The target is gp41, a protein of the Mu-like prophage FluMu from Betaproteobacteria, and the sequence used here may be just one domain of it. Its site comprises a helical stretch bearing acidic, small nonpolar and basic side chains, the loop that follows, and a strand near the N-terminus.

Target sequence: MNETIKGELKYGVEFPAGSEQYHYDFEMRLGTVEDHIDVYERPDILGGGVSNMRVNTALLALCLVSLGTVPTESITPELLGSAVSDDFDLLQAAQDALKKKRLRPKPESGSAKSDSQPPSSDSTESGKSDSAA

Starting binder, a nanobody: EVQLVESGGGLVQTGGSLRLSCTASGSIFSFNTIGWYRQVPGTQYELVAGILLGYMYVYEDSVKGRFTISRDNAKNTLYLQMNSLKPEDTGMYYCAGGRSNDDFDSWGQGTQVTVSS

Residues are numbered sequentially along each chain, without an antibody numbering scheme. Every structure here is a model, and every statement about binding is a prediction drawn from a modeled interface, with nothing measured. Each variant is compared with the baseline, the best design so far, which at first is the starting nanobody.

The first variant combines the CDR2 replacements L53W, Y55V and M56F, and it ranks worse. In the baseline, L53 rests against target D89, L90 and A93, Y55 against target K10, and M56 against target G7, E8 and L90. The variant cannot be placed reliably on the target, so its new contacts are unknown, and no single replacement can be blamed.

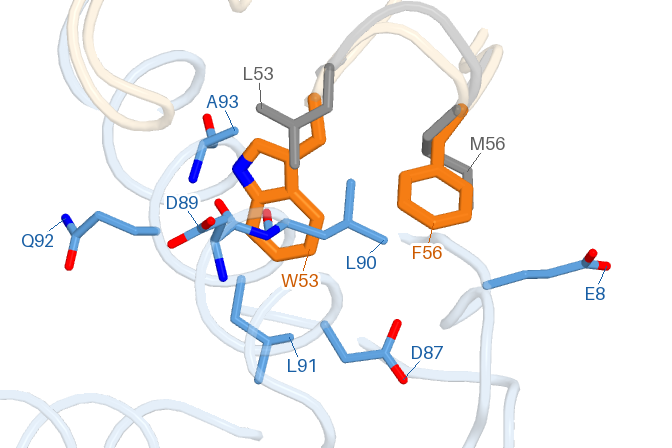
M56F and L53W laid onto the baseline pose near target E8, D89, L90 and A93, with old side chains gray, new ones orange and target residues blue. The close-ups each come from a single predicted structure, whose polar contacts are dashed; the text follows the consensus of the predictions, so the two can differ.

L52R, also in CDR2, is predicted to diminish binding. The leucine lies on a nonpolar patch of the target helix formed by L90, A93 and A94, and with arginine no dependable binding mode emerges. A long, charged side chain probably suits this patch poorly, since none of those side chains can offset its charge.

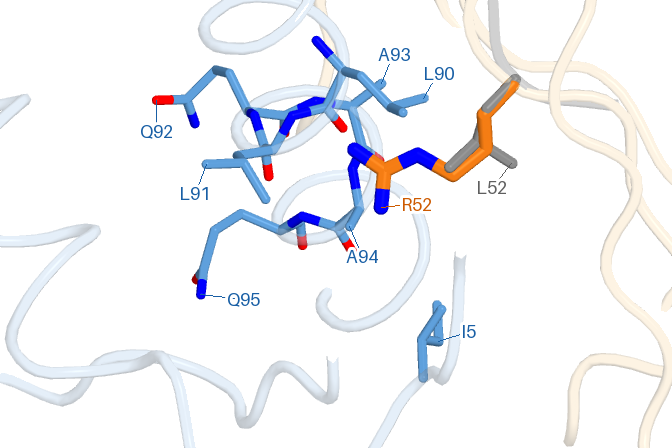
L52R laid onto the baseline pose near target L90, A93 and A94.

With L52I and L53E in CDR2 and N101G in CDR3, computed binding goes down. The two leucines share target L90 and A93, while N101 only grazes target Q92 and D96. The variant's placement is uncertain. Glutamate might be repelled by target D89, but the other replacements could matter just as much.

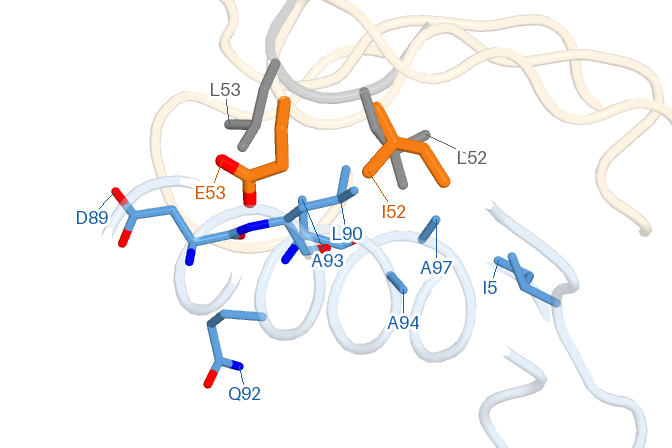
L53E and L52I laid onto the baseline pose near target D89, L90, A93 and A94.

The combination of L53D with the CDR3 replacements S100V and D105Q is predicted to be deleterious. It exchanges a helix-facing leucine for an acid, alters a serine that brushes target D96, and removes the charge that pairs D105 with target K100. No trustworthy model of the complex is available to separate these effects.

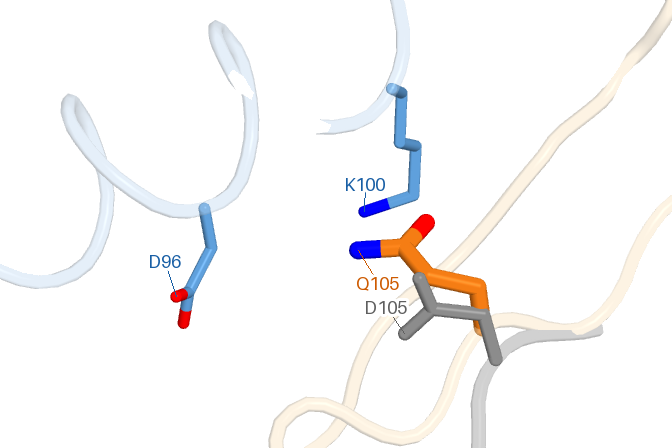
D105Q laid onto the baseline pose near target D96 and K100.

D105Q alone is predicted to be neutral, and the baseline stays. The aspartate lies against target K100 and forms a salt bridge with it, whereas glutamine makes only faint contact. That bridge therefore seems dispensable here, perhaps because an exposed ion pair gains little over contact with water. The previous loss more likely involves L53D or S100V.

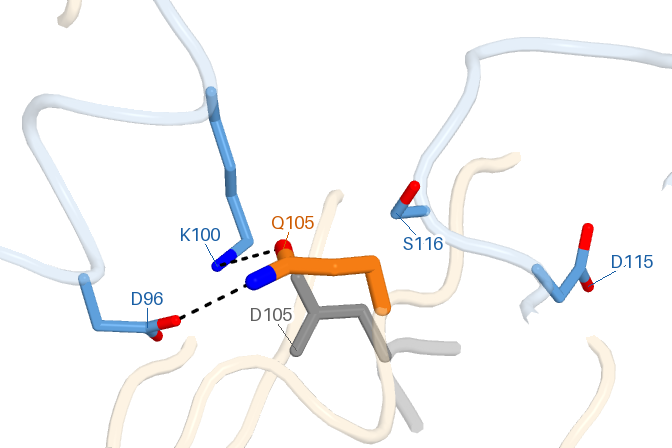
D105Q beside target D96 and K100.

On its own, M56F is predicted to be damaging. The binder's methionine spans target G7 and E8 on the strand and L90 on the helix, and phenylalanine leaves the binding mode unresolved. A flexible chain may fit between these elements where a rigid ring cannot.

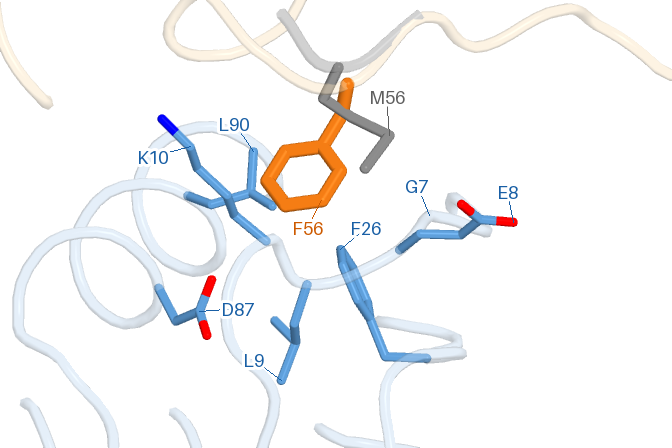
M56F laid onto the baseline pose near target G7, E8 and L90.

The single replacement L53Y ranks worse. Leucine covers target D89, L90 and A93, while the tyrosine variant has no convincing placement. Every variant that alters binder position 53, whether to an aromatic or an acid, falls behind, which suggests a preference for a medium aliphatic side chain, though only tyrosine is tested alone.

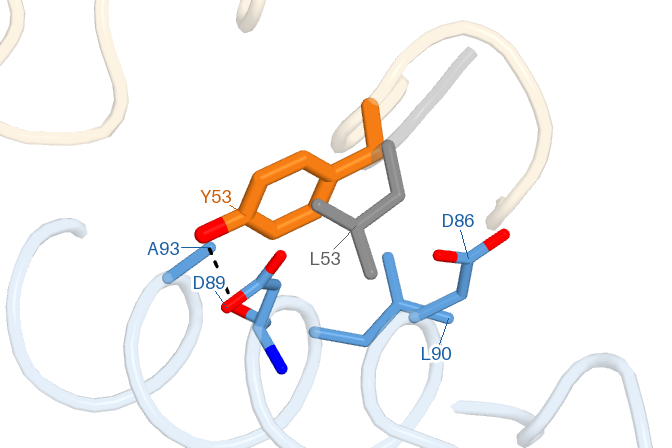
L53Y beside target D86, D89, L90 and A93.

Together, T33P in CDR1, Y55F in CDR2 and G98R in CDR3 are predicted to diminish binding. In the baseline, T33 skims target A93 and K100, G98 skims K100 too, and Y55 leans on target K10. The new contacts cannot be established. Proline could distort the binder's backbone and arginine could repel K100, so the result says little about losing the tyrosine hydroxyl.

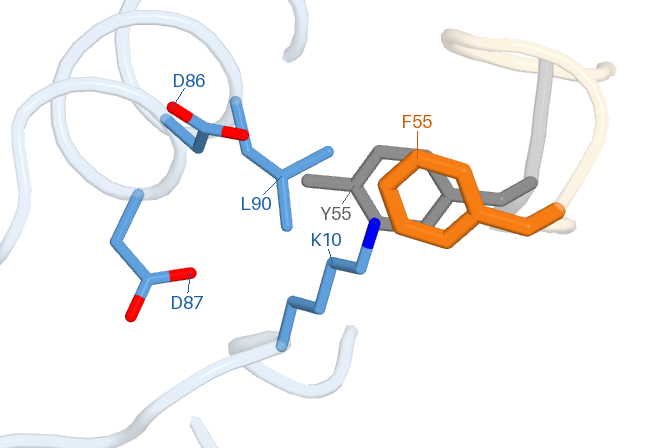
Y55F laid onto the baseline pose near target K10, D86 and L90.

T33V in CDR1, V58I in CDR2 and N101S in CDR3 are jointly predicted to boost binding, and all three enter the baseline. Where threonine hardly reached the target helix, V33 now sits against A93 and A97. I58 keeps the contact that valine had with target I5, and S101 just brushes target D96.

The binder also shifts, and its framework Q39 loses a hydrogen bond to the backbone of target K106. Swapping a hydroxyl for a methyl group opposite two alanines is a plausible source of the gain, but no variant isolates it.

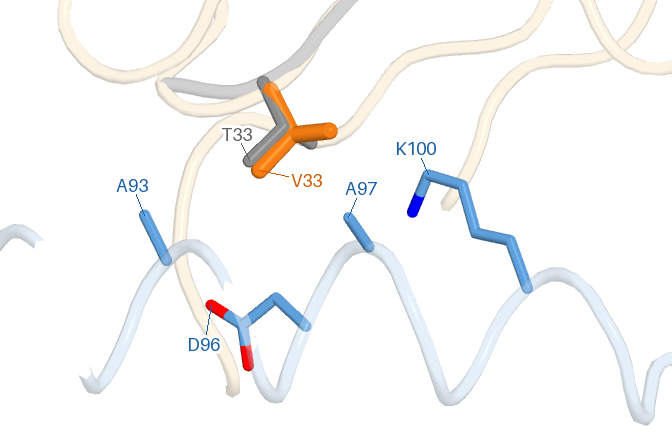
T33V near target A93, A97 and K100, with the old binder laid onto the new pose.

G98S in CDR3 is predicted to be advantageous and is carried forward. Glycine scarcely meets target K100, but serine forms a hydrogen bond with it, and the binder shifts again. A small hydroxyl side chain can engage a lysine while taking up little room, and serine may also make the loop less flexible.

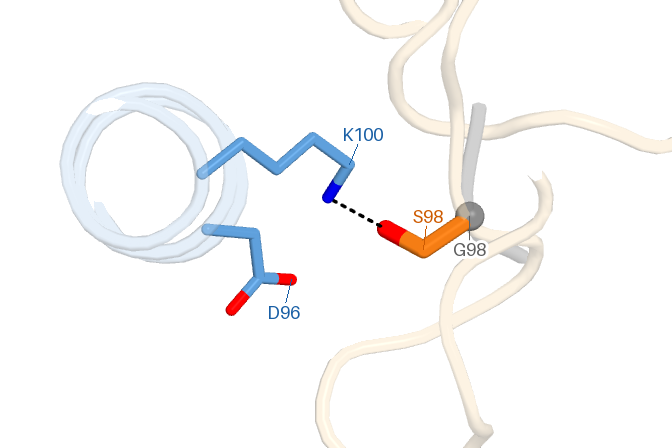
G98S near target D96 and K100, with the old binder laid onto the new pose.

When F104P is made in CDR3, computed binding goes up, and the proline joins the baseline. Phenylalanine has only a glancing contact with D122 in the target's tail, and proline has no persistent target contact. The contacts do not explain the gain, though proline might help hold CDR3 in a useful shape.

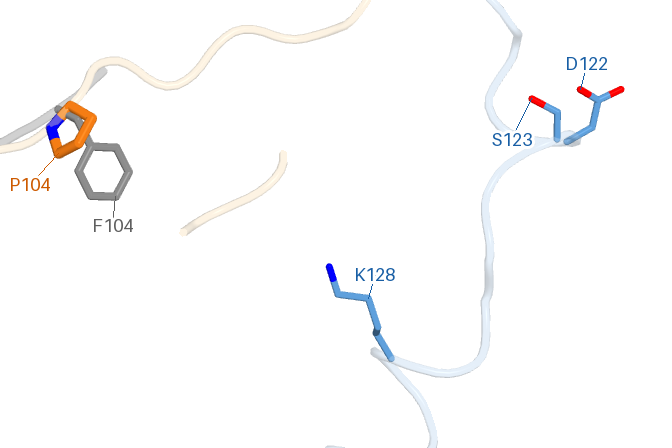
F104P with target D122, S123 and K128.

L52M is predicted to diminish binding sharply. The leucine still covers target L90, A93 and A94, and with methionine the complex is no longer modeled with confidence. Since both methionine and arginine fare poorly, nonpolar character alone seems insufficient, and the patch may need leucine's compact, branched shape.

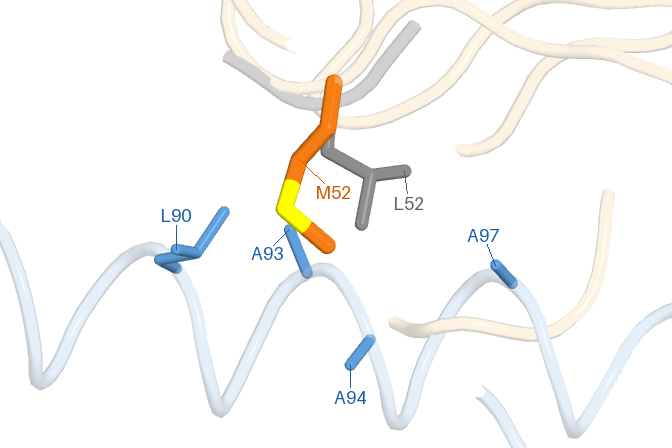
L52M laid onto the baseline pose near target L90, A93, A94 and A97.

The reversion S98G ranks far worse. It removes the hydroxyl that hydrogen-bonds to target K100, and no reliable binding mode remains. This supports the value of serine, although earlier baselines managed with glycine. The cost of a replacement can depend on its neighbors, here possibly P104.

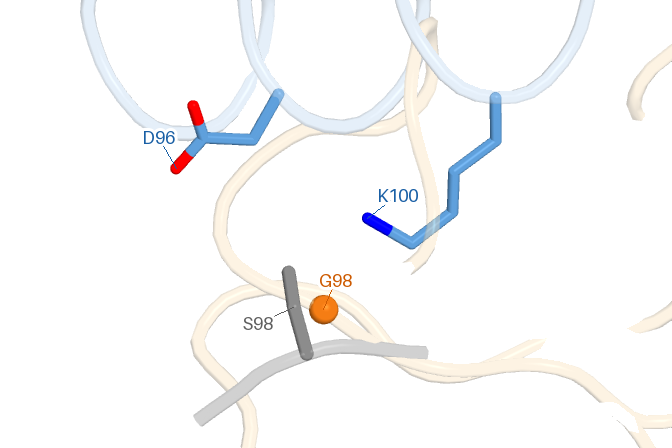
S98G laid onto the baseline pose near target D96 and K100.

F29S in CDR1 is predicted to be strongly deleterious. F29 has no lasting contact with the target, yet the serine variant cannot be positioned with any certainty. Direct contacts offer no explanation. The ring may instead support the nanobody's own loop structure.

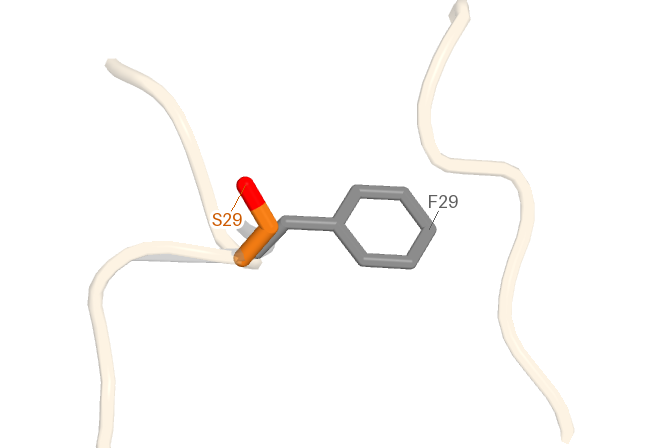
F29S laid onto the baseline pose, with no target residue close enough to be drawn.

With Y55T, computed binding goes down steeply. The binder's tyrosine lies against target K10, and threonine leaves the placement in doubt. An aromatic ring offers a broad face for the long lysine side chain, which short threonine probably cannot supply despite having a hydroxyl.

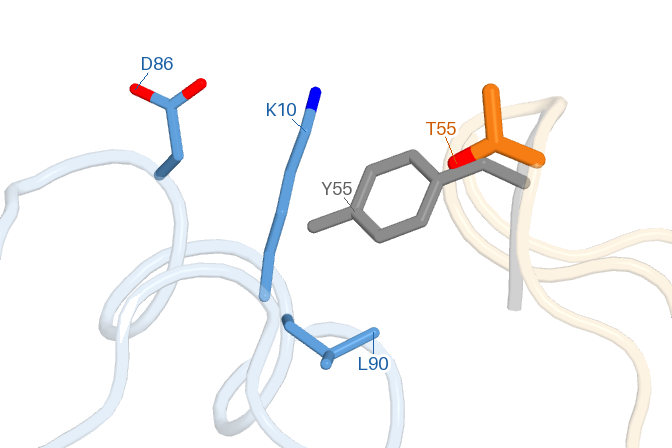
Y55T laid onto the baseline pose near target K10, D86 and L90.

A variant carrying L52Y, G97L and D105Y is predicted to be highly damaging. It enlarges the residue on target L90, A93 and A94, adds bulk at a CDR3 glycine that grazes target K100, and removes the salt bridge to that lysine. Crowding is plausible, but without a credible model of the complex its source stays unclear.

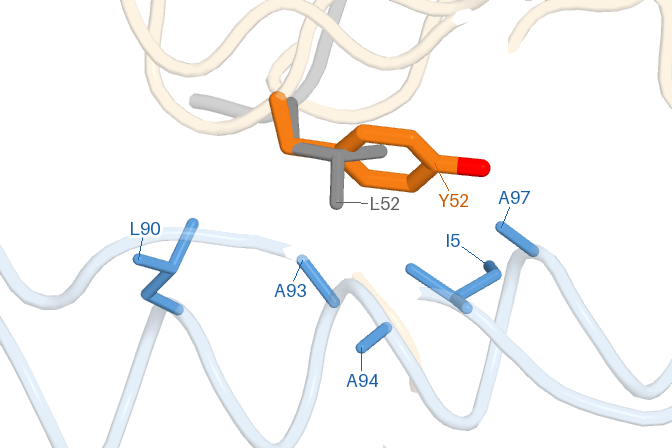
L52Y laid onto the baseline pose near target L90, A93 and A94.

Y55A ranks far worse. Trimming the side chain to a methyl group removes the ring that meets target K10, and the binder finds no well-defined position. Alanine and threonine thus agree in suggesting that this position needs a large side chain, probably an aromatic one.

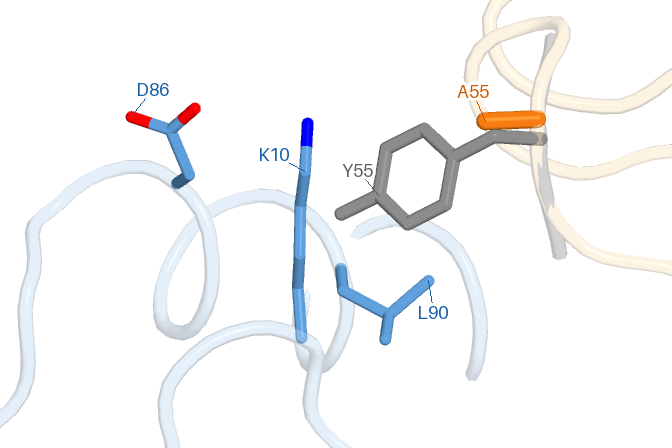
Y55A laid onto the baseline pose near target K10, D86 and L90.

S101D in CDR3 is predicted to diminish binding greatly. By this stage, the baseline's S101 hydrogen-bonds to target Q92 and D96. The aspartate variant adopts a different pose, in which those bonds give way to a backbone hydrogen bond with target K100. Repulsion between the new carboxylate and D96 is a likely cause.

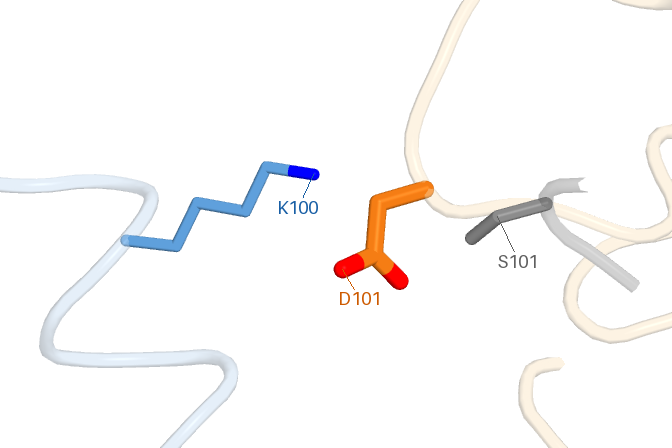
S101D near target K100, with the old binder laid onto the new pose.

The best design overall carries T33V, V58I, G98S, N101S and F104P. It ranks far better than the starting nanobody, though its modeled interface is only moderately confident.

Final sequence: EVQLVESGGGLVQTGGSLRLSCTASGSIFSFNVIGWYRQVPGTQYELVAGILLGYMYIYEDSVKGRFTISRDNAKNTLYLQMNSLKPEDTGMYYCAGSRSSDDPDSWGQGTQVTVSS

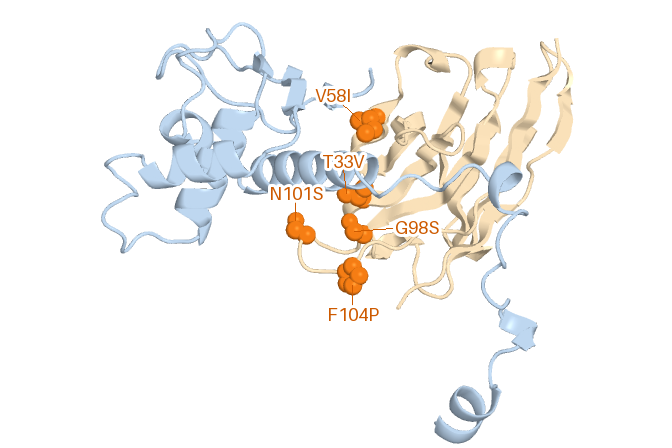
The whole final complex, with the target pale blue, the binder pale orange and the side chains that differ from the start as orange spheres.

Against this target, the predictions favor closely fitted nonpolar side chains along the helix: binder L52 and L53 over target L90 and A93, with V33 on A93 and A97. Toward the strand, they favor flexible M56 beside target G7 and E8 and a large ring at binder position 55 against target K10. An aliphatic residue at binder position 58 covers target I5.

The polar part of the helix appears to suit small, uncharged hydrogen-bonding residues, with binder S98 meeting target K100 and S101 meeting Q92 and D96. The salt bridge from binder D105 remains, although it seems dispensable in the starting design. Framework residues complete the modeled interface without being tested: Y37 and G42 hydrogen-bond to the target backbone at A97 and K106, while Y45, Y94 and W107 lie along the helix end and following loop.

The predictions also favor binder F29 and P104, though neither holds a steady target contact. They argue against replacing either CDR2 leucine, putting phenylalanine at binder position 56, shrinking Y55, returning S98 to glycine, or placing an acid at binder position 101 opposite target D96.